The target is the nitrogen fixation protein NifU.

Target sequence: MDMYAETILEHYRHPHNHGKLAGNVEHRESNPLCGDVITIYLMIENNKVKDVKFVGKGCAISQAATSLLTDEIKGKSLDEIKNLDKQFALELLGVEISAARMKCALLGIKALKLTVYDYLTRQDKTLKEKEFEVEDA

Starting minibinder: SSESIRQQAREFQEQQRINERLADQSLERGKITEEKRREFHIMATEDLIRDIKNLIKRAEKEGDEELVEELKGVLRRAEKRLEELEAQQ

Predicted starting complex, target first:
Amino acid sequence: MDMYAETILEHYRHPHNHGKLAGNVEHRESNPLCGDVITIYLMIENNKVKDVKFVGKGCAISQAATSLLTDEIKGKSLDEIKNLDKQFALELLGVEISAARMKCALLGIKALKLTVYDYLTRQDKTLKEKEFEVEDA
Amino acid sequence: SSESIRQQAREFQEQQRINERLADQSLERGKITEEKRREFHIMATEDLIRDIKNLIKRAEKEGDEELVEELKGVLRRAEKRLEELEAQQ
């Protein structure tokens, strides 16, 4: 709680894992209501995230949330990422999020899960029939 | 709808206040400096300004001139707040 303001500010001003990555999958997601945009780049190896980068623009909440998220997912399996929920992303921020900001706060995790889904779809066509949906705020 | 736009404007304003309170509490507890609290207040106010501008565009598309003027009032107050924050050195 009491460290979150500094953490949000640092991740907004100096985002971690920022940039493009010559990985094996990428996905761009936007929030049409406010124009926030995030592109996630992944290098997936042995069903785990070996490396992650992102680029984007938007409000401080969406950019900081994505920067925080990218620190947390390195080394995670794709199954672990599919099972992340919105509470995980909100706890990283630690600030109370109003309904109007909810889509901003969740844009990065939505983009991340869609990036994983895109990868899995390319590797195995049967996976396109899974009912595992990205939560939309 | 015009009512949805008004509700979103209220929620954006509330989020800006929540963010400022977080930074104020962090300063009171000795967890950040006054300069970092100020930077956080600026960040929160800039987000509000950006979103109110987008709501004004949506209100203009609805043709609701009264709502447009109401939102411009919110925008002017936020811009004044930002100016005050930027003048604090």

All structures and all effects on binding described here are computed predictions, not measurements.

## Step 1: positions 29 and 47

The binder changes from R to L at position 29 and from D to L at position 47. R29, in helix 1, only grazes the target's D2. D47, in helix 2, rests against the target's C59 and hydrogen bonds with its A60 and R101.

Think of this pair as a large downgrade to predicted binding. The variant has no reliable placement on the target, so its contacts cannot be read. A leucine side chain cannot hydrogen bond, which makes the loss of D47 a plausible cause, but the two mutations are not tested apart. The starting design remains the current lead.

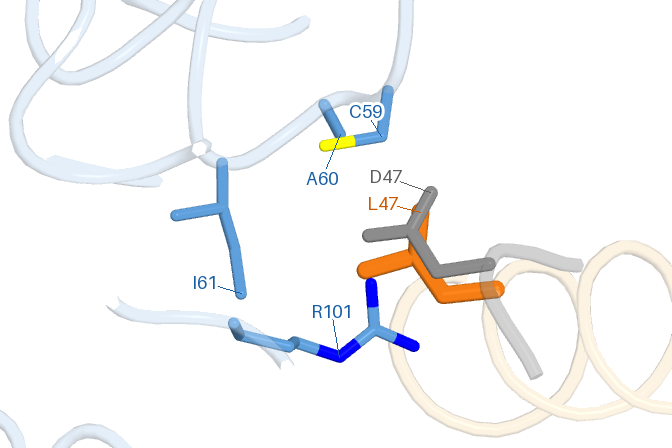
D to L at binder position 47, with the old side chain in gray, the new one in orange, and target residues C59, A60, I61 and R101 in blue. In every panel, a dashed line is a polar contact in that particular model; the text follows the consensus of the predictions, so the two can differ.

## Step 2: position 15

The mutation is Q to S at position 15, in helix 1. The glutamine lies against the target's I61, S98 and R101, and hydrogen bonds to the backbone of E96 and to both the backbone and side chain of S98.

What the serine produces is weaker predicted binding, with no dependable pose for the complex. Serine is polar too, but it is probably too short to reach the target's loop and fill the space beside I61. The current lead keeps Q15.

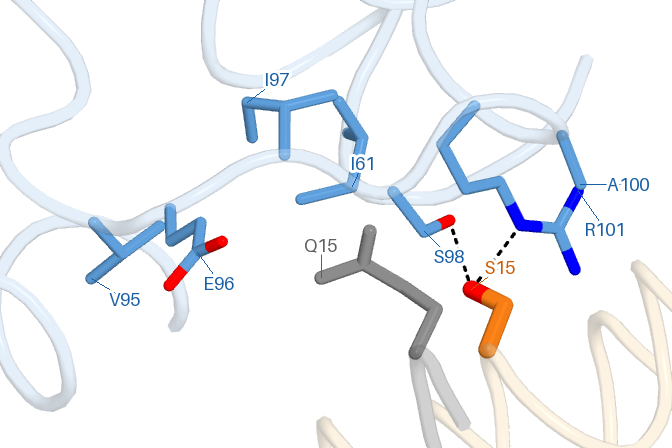
Q to S at binder position 15, with target residues I61, E96, S98 and R101.

## Step 3: positions 23 and 40

This step pairs A to V at position 23 with F to H at position 40. A23, in helix 1, just brushes the target's A5. F40, in helix 2, sits on the target's helical residues A5 and I8.

Carrying both mutations, the binder is predicted to form a weaker interaction than the current lead does, and its position on the target is uncertain. Histidine may be too polar for that hydrophobic patch, and the branched valine may crowd A5 or strain its own helix. Either could be responsible, and neither is kept.

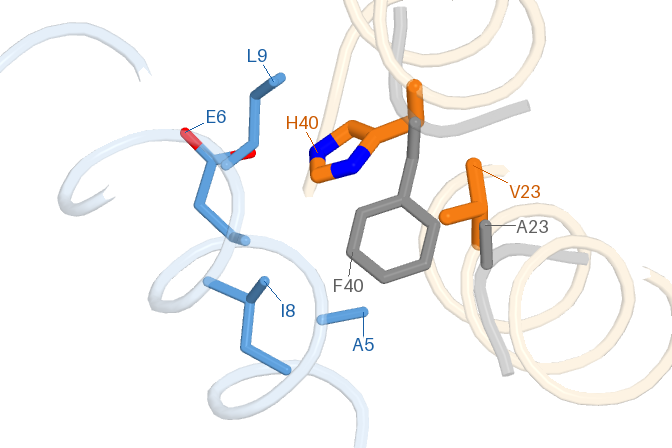
F to H at binder position 40 and A to V at position 23, with target residues A5, E6, I8 and L9.

## Step 4: positions 26 and 28

Two mutations fall late in helix 1: S to A at position 26 and E to R at position 28. S26 hydrogen bonds to the backbone of the target's D2, while E28 makes no lasting contact with the target.

Per the model, the pair probably lowers affinity, and no trustworthy pose emerges. Alanine lacks the hydroxyl needed for the bond to D2, but the charge reversal at position 28 could also matter. The current lead is unchanged.

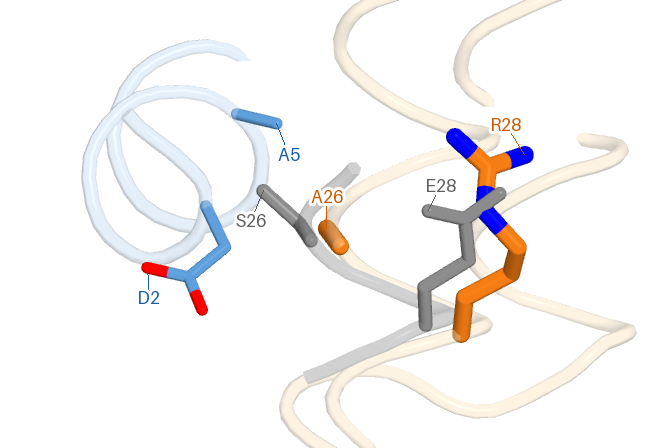
S to A at binder position 26 and E to R at position 28, with target residues D2 and A5.

## Step 5: position 11

The mutation is E to G at position 11, in helix 1. The glutamate leans on the target's A100 and hydrogen bonds to its backbone.

With glycine here, the modelled complex seems much more tightly bound. The contacts with A100 give way to a hydrogen bond from the backbone of G11 to the target's S98. Glycine usually destabilizes a helix, but here the absence of a side chain may let helix 1 settle closer to the target's loop. This variant becomes the current lead, and later steps carry G11.

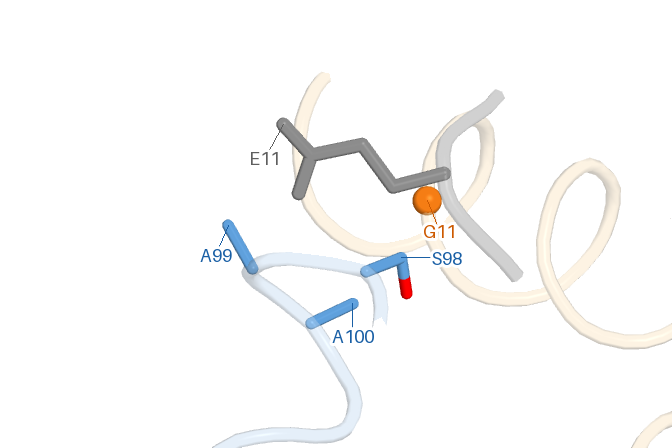
E to G at binder position 11, with target residues S98, A99 and A100.

## Step 6: position 22

The mutation is L to H at position 22, in helix 1. In the current lead, the leucine nestles among the target's M1, A5 and V95.

Given the histidine, the variant is expected to fall short of the current lead in binding. H22 holds on to V95 but loses M1 and A5. Elsewhere, the binder's M43 gains contact with the target's L9, and its S26 loses the hydrogen bond to D2. A flat, polar ring likely suits these nonpolar neighbors less well than leucine does. L22 stays.

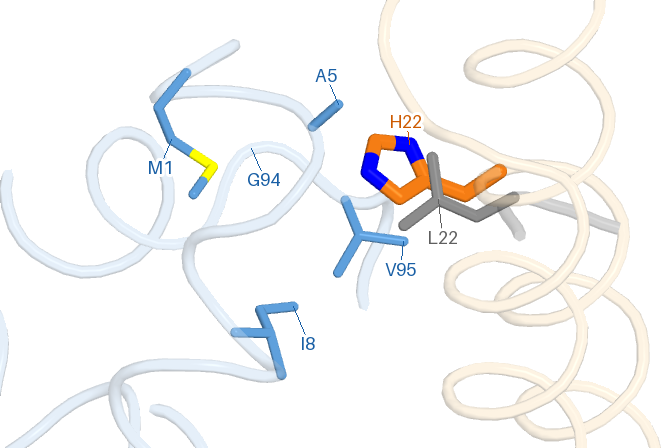
L to H at binder position 22, with target residues M1, A5 and V95.

## Step 7: positions 12 and 36

This step combines F to D at position 12 with K to Y at position 36. F12, in helix 1, covers the target's A100 and R101. K36, in helix 2, forms a salt bridge with the target's E6 and touches L9.

Think of the combination as a major downgrade to computed binding. D12 forms a salt bridge with R101 but gives up the ring's packing, while Y36 keeps L9 and loses the bridge to E6. The binder's Q15 also stops packing against S98, and its S26 and R29 lose contacts with D2. An exposed charge pair may be a poor trade for buried nonpolar surface, though the blame cannot be divided between the mutations. Both are dropped.

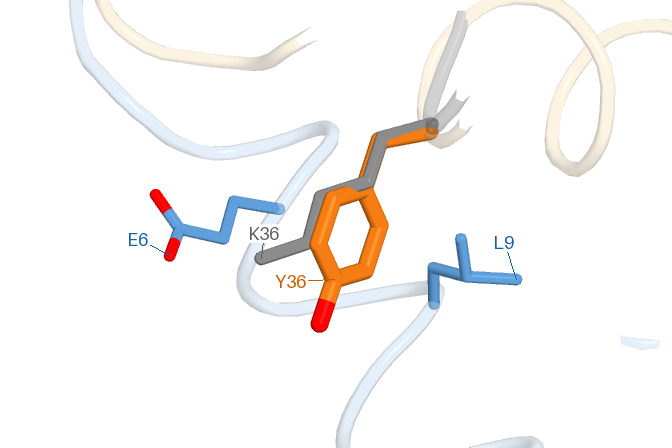
K to Y at binder position 36, with target residues E6 and L9.

## Step 8: position 14

The mutation is E to A at position 14, in helix 1. The glutamate sits near the target's E96, placing like charges close together.

What the alanine produces, according to the prediction, is weaker binding. A14 has no consistent contact with the target, and the binder's S26 loses its bond to D2. Removing a repulsion would ordinarily help, and the local contacts do not explain this result. The current lead retains E14.

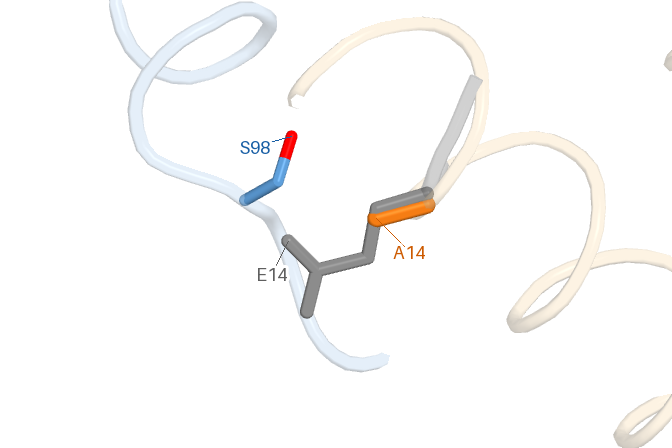
E to A at binder position 14, with target residue S98.

## Step 9: position 25

The mutation is Q to E at position 25, in helix 1. The glutamine has no regular partner on the target.

Carrying the glutamate, the binder forms a predicted interaction far weaker than that of the current lead. E25 finds no partner either, but the binder's S26 loses its hydrogen bond to the target's D2, and R29 no longer rests against that residue. The added negative charge may be unwelcome near the target's acidic N-terminal region, although no direct contact shows this. Q25 stays.

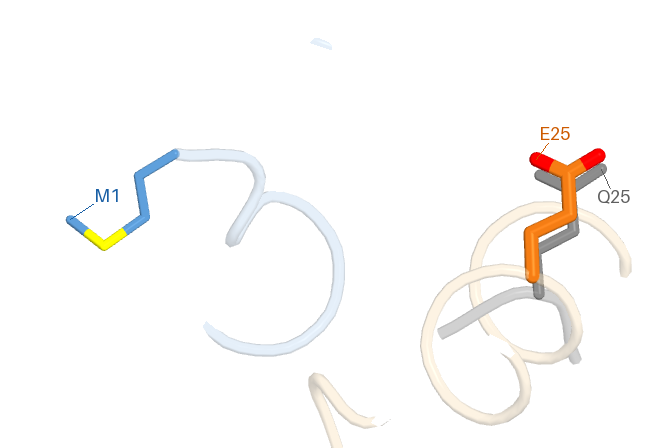
Q to E at binder position 25, with target residue M1.

## Step 10: position 48

The mutation is L to F at position 48, in helix 2. The leucine makes only glancing contact with the target's R101.

Per the model, the phenylalanine probably reduces affinity. The larger ring still only skims R101, and the bond from the binder's S26 to D2 disappears again. That bond goes missing after such varied mutations that it looks fragile, and the contacts offer no clear cause here. The current lead keeps L48.

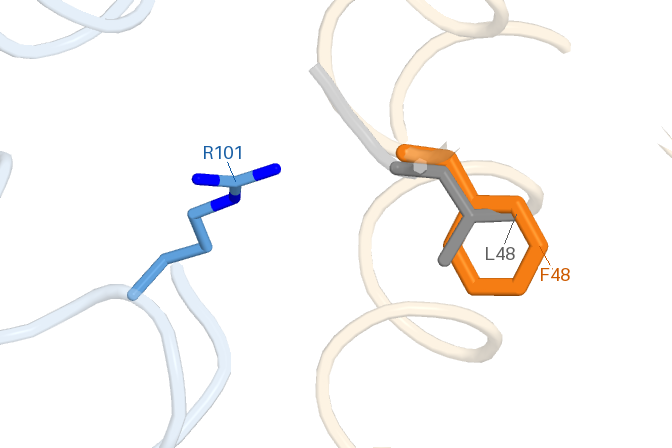
L to F at binder position 48, with target residue R101.

## Step 11: position 22

The mutation is L to R at position 22, replacing the leucine that contacts the target's M1, A5 and V95.

With arginine here, the predicted complex seems far more loosely bound. R22 keeps V95 and hydrogen bonds to the backbones of the target's M3 and G94, but it loses M1 and A5. The binder's E39 and M43 pick up packing against R13 and L9, while its S26 and R29 let go of D2, including the R29 salt bridge. As with histidine, a polar group seems to fit this nonpolar site poorly, and the new hydrogen bonds apparently do not compensate. The mutation is discarded.

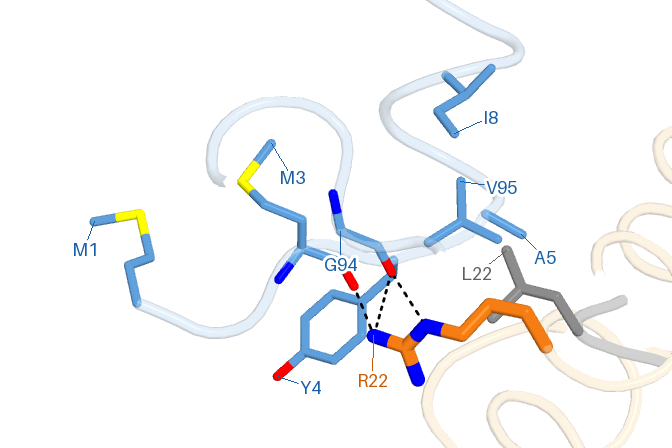
L to R at binder position 22, with target residues M1, M3, A5, G94 and V95.

## Step 12: positions 22 and 31

Here L to R at position 22 comes with K to R at position 31. L22 contacts the target's M1, A5 and V95, and K31, in the loop after helix 1, lies against the target's D2.

Given both arginines, the variant is expected to bind far less well than the current lead. R22 touches A5 and V95 and bonds to the backbone of G94, but again loses M1. R31 only grazes D2 and E6. The binder's M43 gains L9, and its S26 loses the bond to D2. Since R22 alone is predicted to be very costly, it probably accounts for much of the drop. Neither mutation is carried forward.

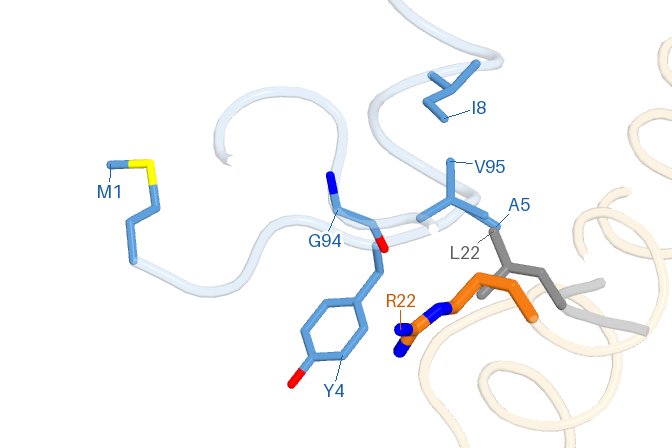
L to R at binder position 22 in the double mutant, with target residues M1, A5, G94 and V95.

## Step 13: position 15

The mutation is Q to V at position 15. The glutamine packs against the target's I61, S98 and R101 and hydrogen bonds with E96 and S98.

Think of the valine as a steep downgrade to modelled binding. The binder no longer finds a convincing position on the target. Valine is short, like serine, and has no polar tip, so it presumably cannot replace the hydrogen bonds to the target's loop. Q15 remains.

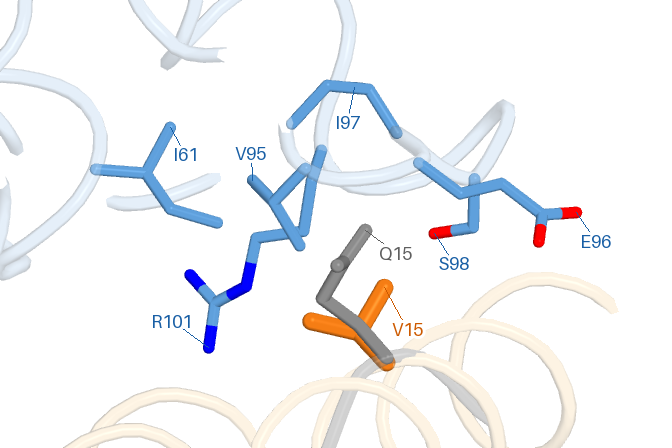
Q to V at binder position 15, with the variant laid onto the earlier design's pose beside target residues I61, E96, S98 and R101.

## Step 14: positions 12 and 31

The mutations are F to Q at position 12 and K to Q at position 31. F12 rests on the target's A100 and R101, and K31 on its D2.

What the two glutamines produce is much weaker predicted binding, with no reliable pose. As in step 7, a polar replacement for F12 accompanies a large drop, which suggests that the ring's packing matters. Both cases include a second mutation, so this remains an inference. The current lead stands.

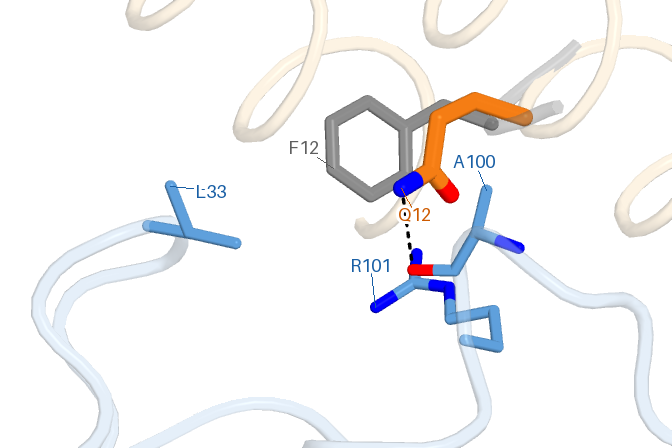
F to Q at binder position 12, with target residues L33, A100 and R101.

## Step 15: positions 15 and 19

This step makes Q to I at position 15 and N to L at position 19, a helical turn apart. Q15 hydrogen bonds to the target's E96 and S98 and packs beside I61 and R101. N19 lightly touches the target's I61 and V95.

Carrying this pair, the binder is predicted to interact far more weakly than the current lead, and its pose is unresolved. Like serine and valine, isoleucine lacks the long reach and amide tip of glutamine, which could be enough to explain the drop. The effect of L19 alone is unknown. Neither is kept.

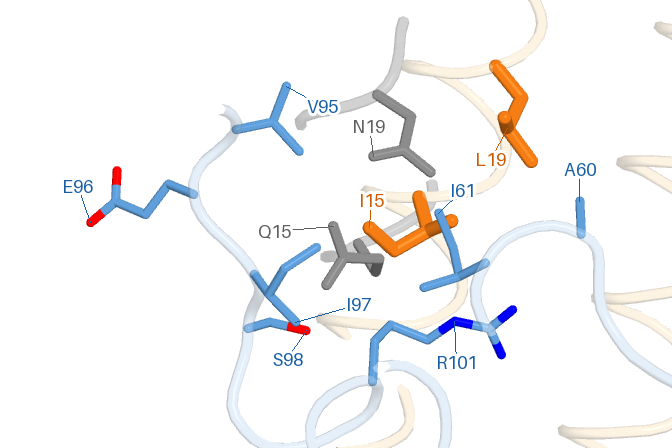
Q to I at binder position 15 and N to L at position 19, with target residues I61, V95, E96 and S98.

## Step 16: positions 8 and 31

The mutations are Q to I at position 8 and K to F at position 31. Q8, in helix 1, only brushes the target's L33 and A100. K31, in the loop, lies against the target's D2.

Per the model, the pair probably boosts affinity. I8 now packs against the target's L33, and F31 spans D2 and M3. The binder's R50 loses its hydrogen bond to the backbone of C34 and its contact with G58. Added hydrophobic contact at the edges of the interface seems to outweigh that loss, but neither mutation can be credited alone. Both enter the current lead.

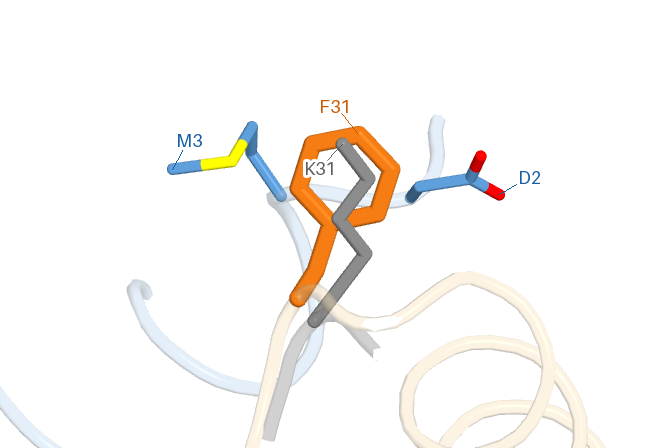
K to F at binder position 31, with target residues D2 and M3.

## The resulting design

The best design overall carries Q to I at position 8, E to G at position 11 and K to F at position 31. It is predicted to bind far better than the starting design, with a confidently modelled interface.

Final sequence: SSESIRQIARGFQEQQRINERLADQSLERGFITEEKRREFHIMATEDLIRDIKNLIKRAEKEGDEELVEELKGVLRRAEKRLEELEAQQ

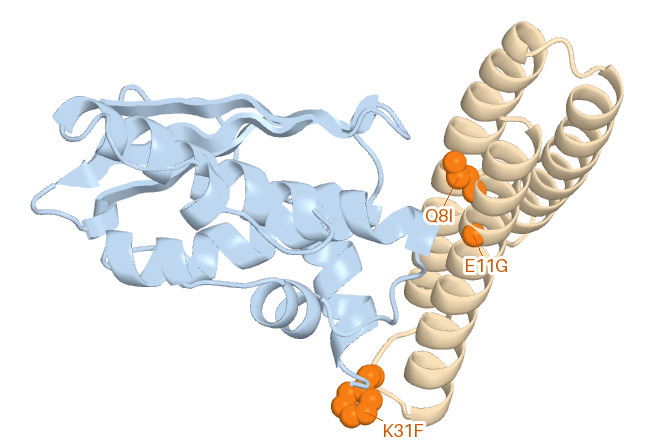
The whole final complex, with the target in pale blue, the binder in pale orange, and the side chains that differ from the start as orange spheres.

## What the predictions favor

At the target's loop around E96 and S98, the predictions favor glutamine at binder position 15, which both packs and hydrogen bonds, and glycine at position 11, whose backbone can approach S98. Position 22 favors a nonpolar side chain, leucine, against the target's A5 and V95.

Evidence from paired mutations is less direct. It supports aromatic rings at binder position 12, over A100 and R101, and at position 40, over A5 and I8. It also supports aspartate at position 47, beside C59 and A60, and the hydrophobic pair of isoleucine at 8 and phenylalanine at 31, reaching L33 and M3. The best design further retains salt bridges from its R29 to the target's D2 and from its D51 to R101.

The predictions argue against short or nonpolar replacements at position 15, polar or charged ones at 22, and negative charge at 25. They also disfavor alanine at 14 and phenylalanine at 48, for reasons the contacts leave unclear. A new salt bridge or hydrogen bond that costs existing nonpolar packing appears to be a poor trade on this target.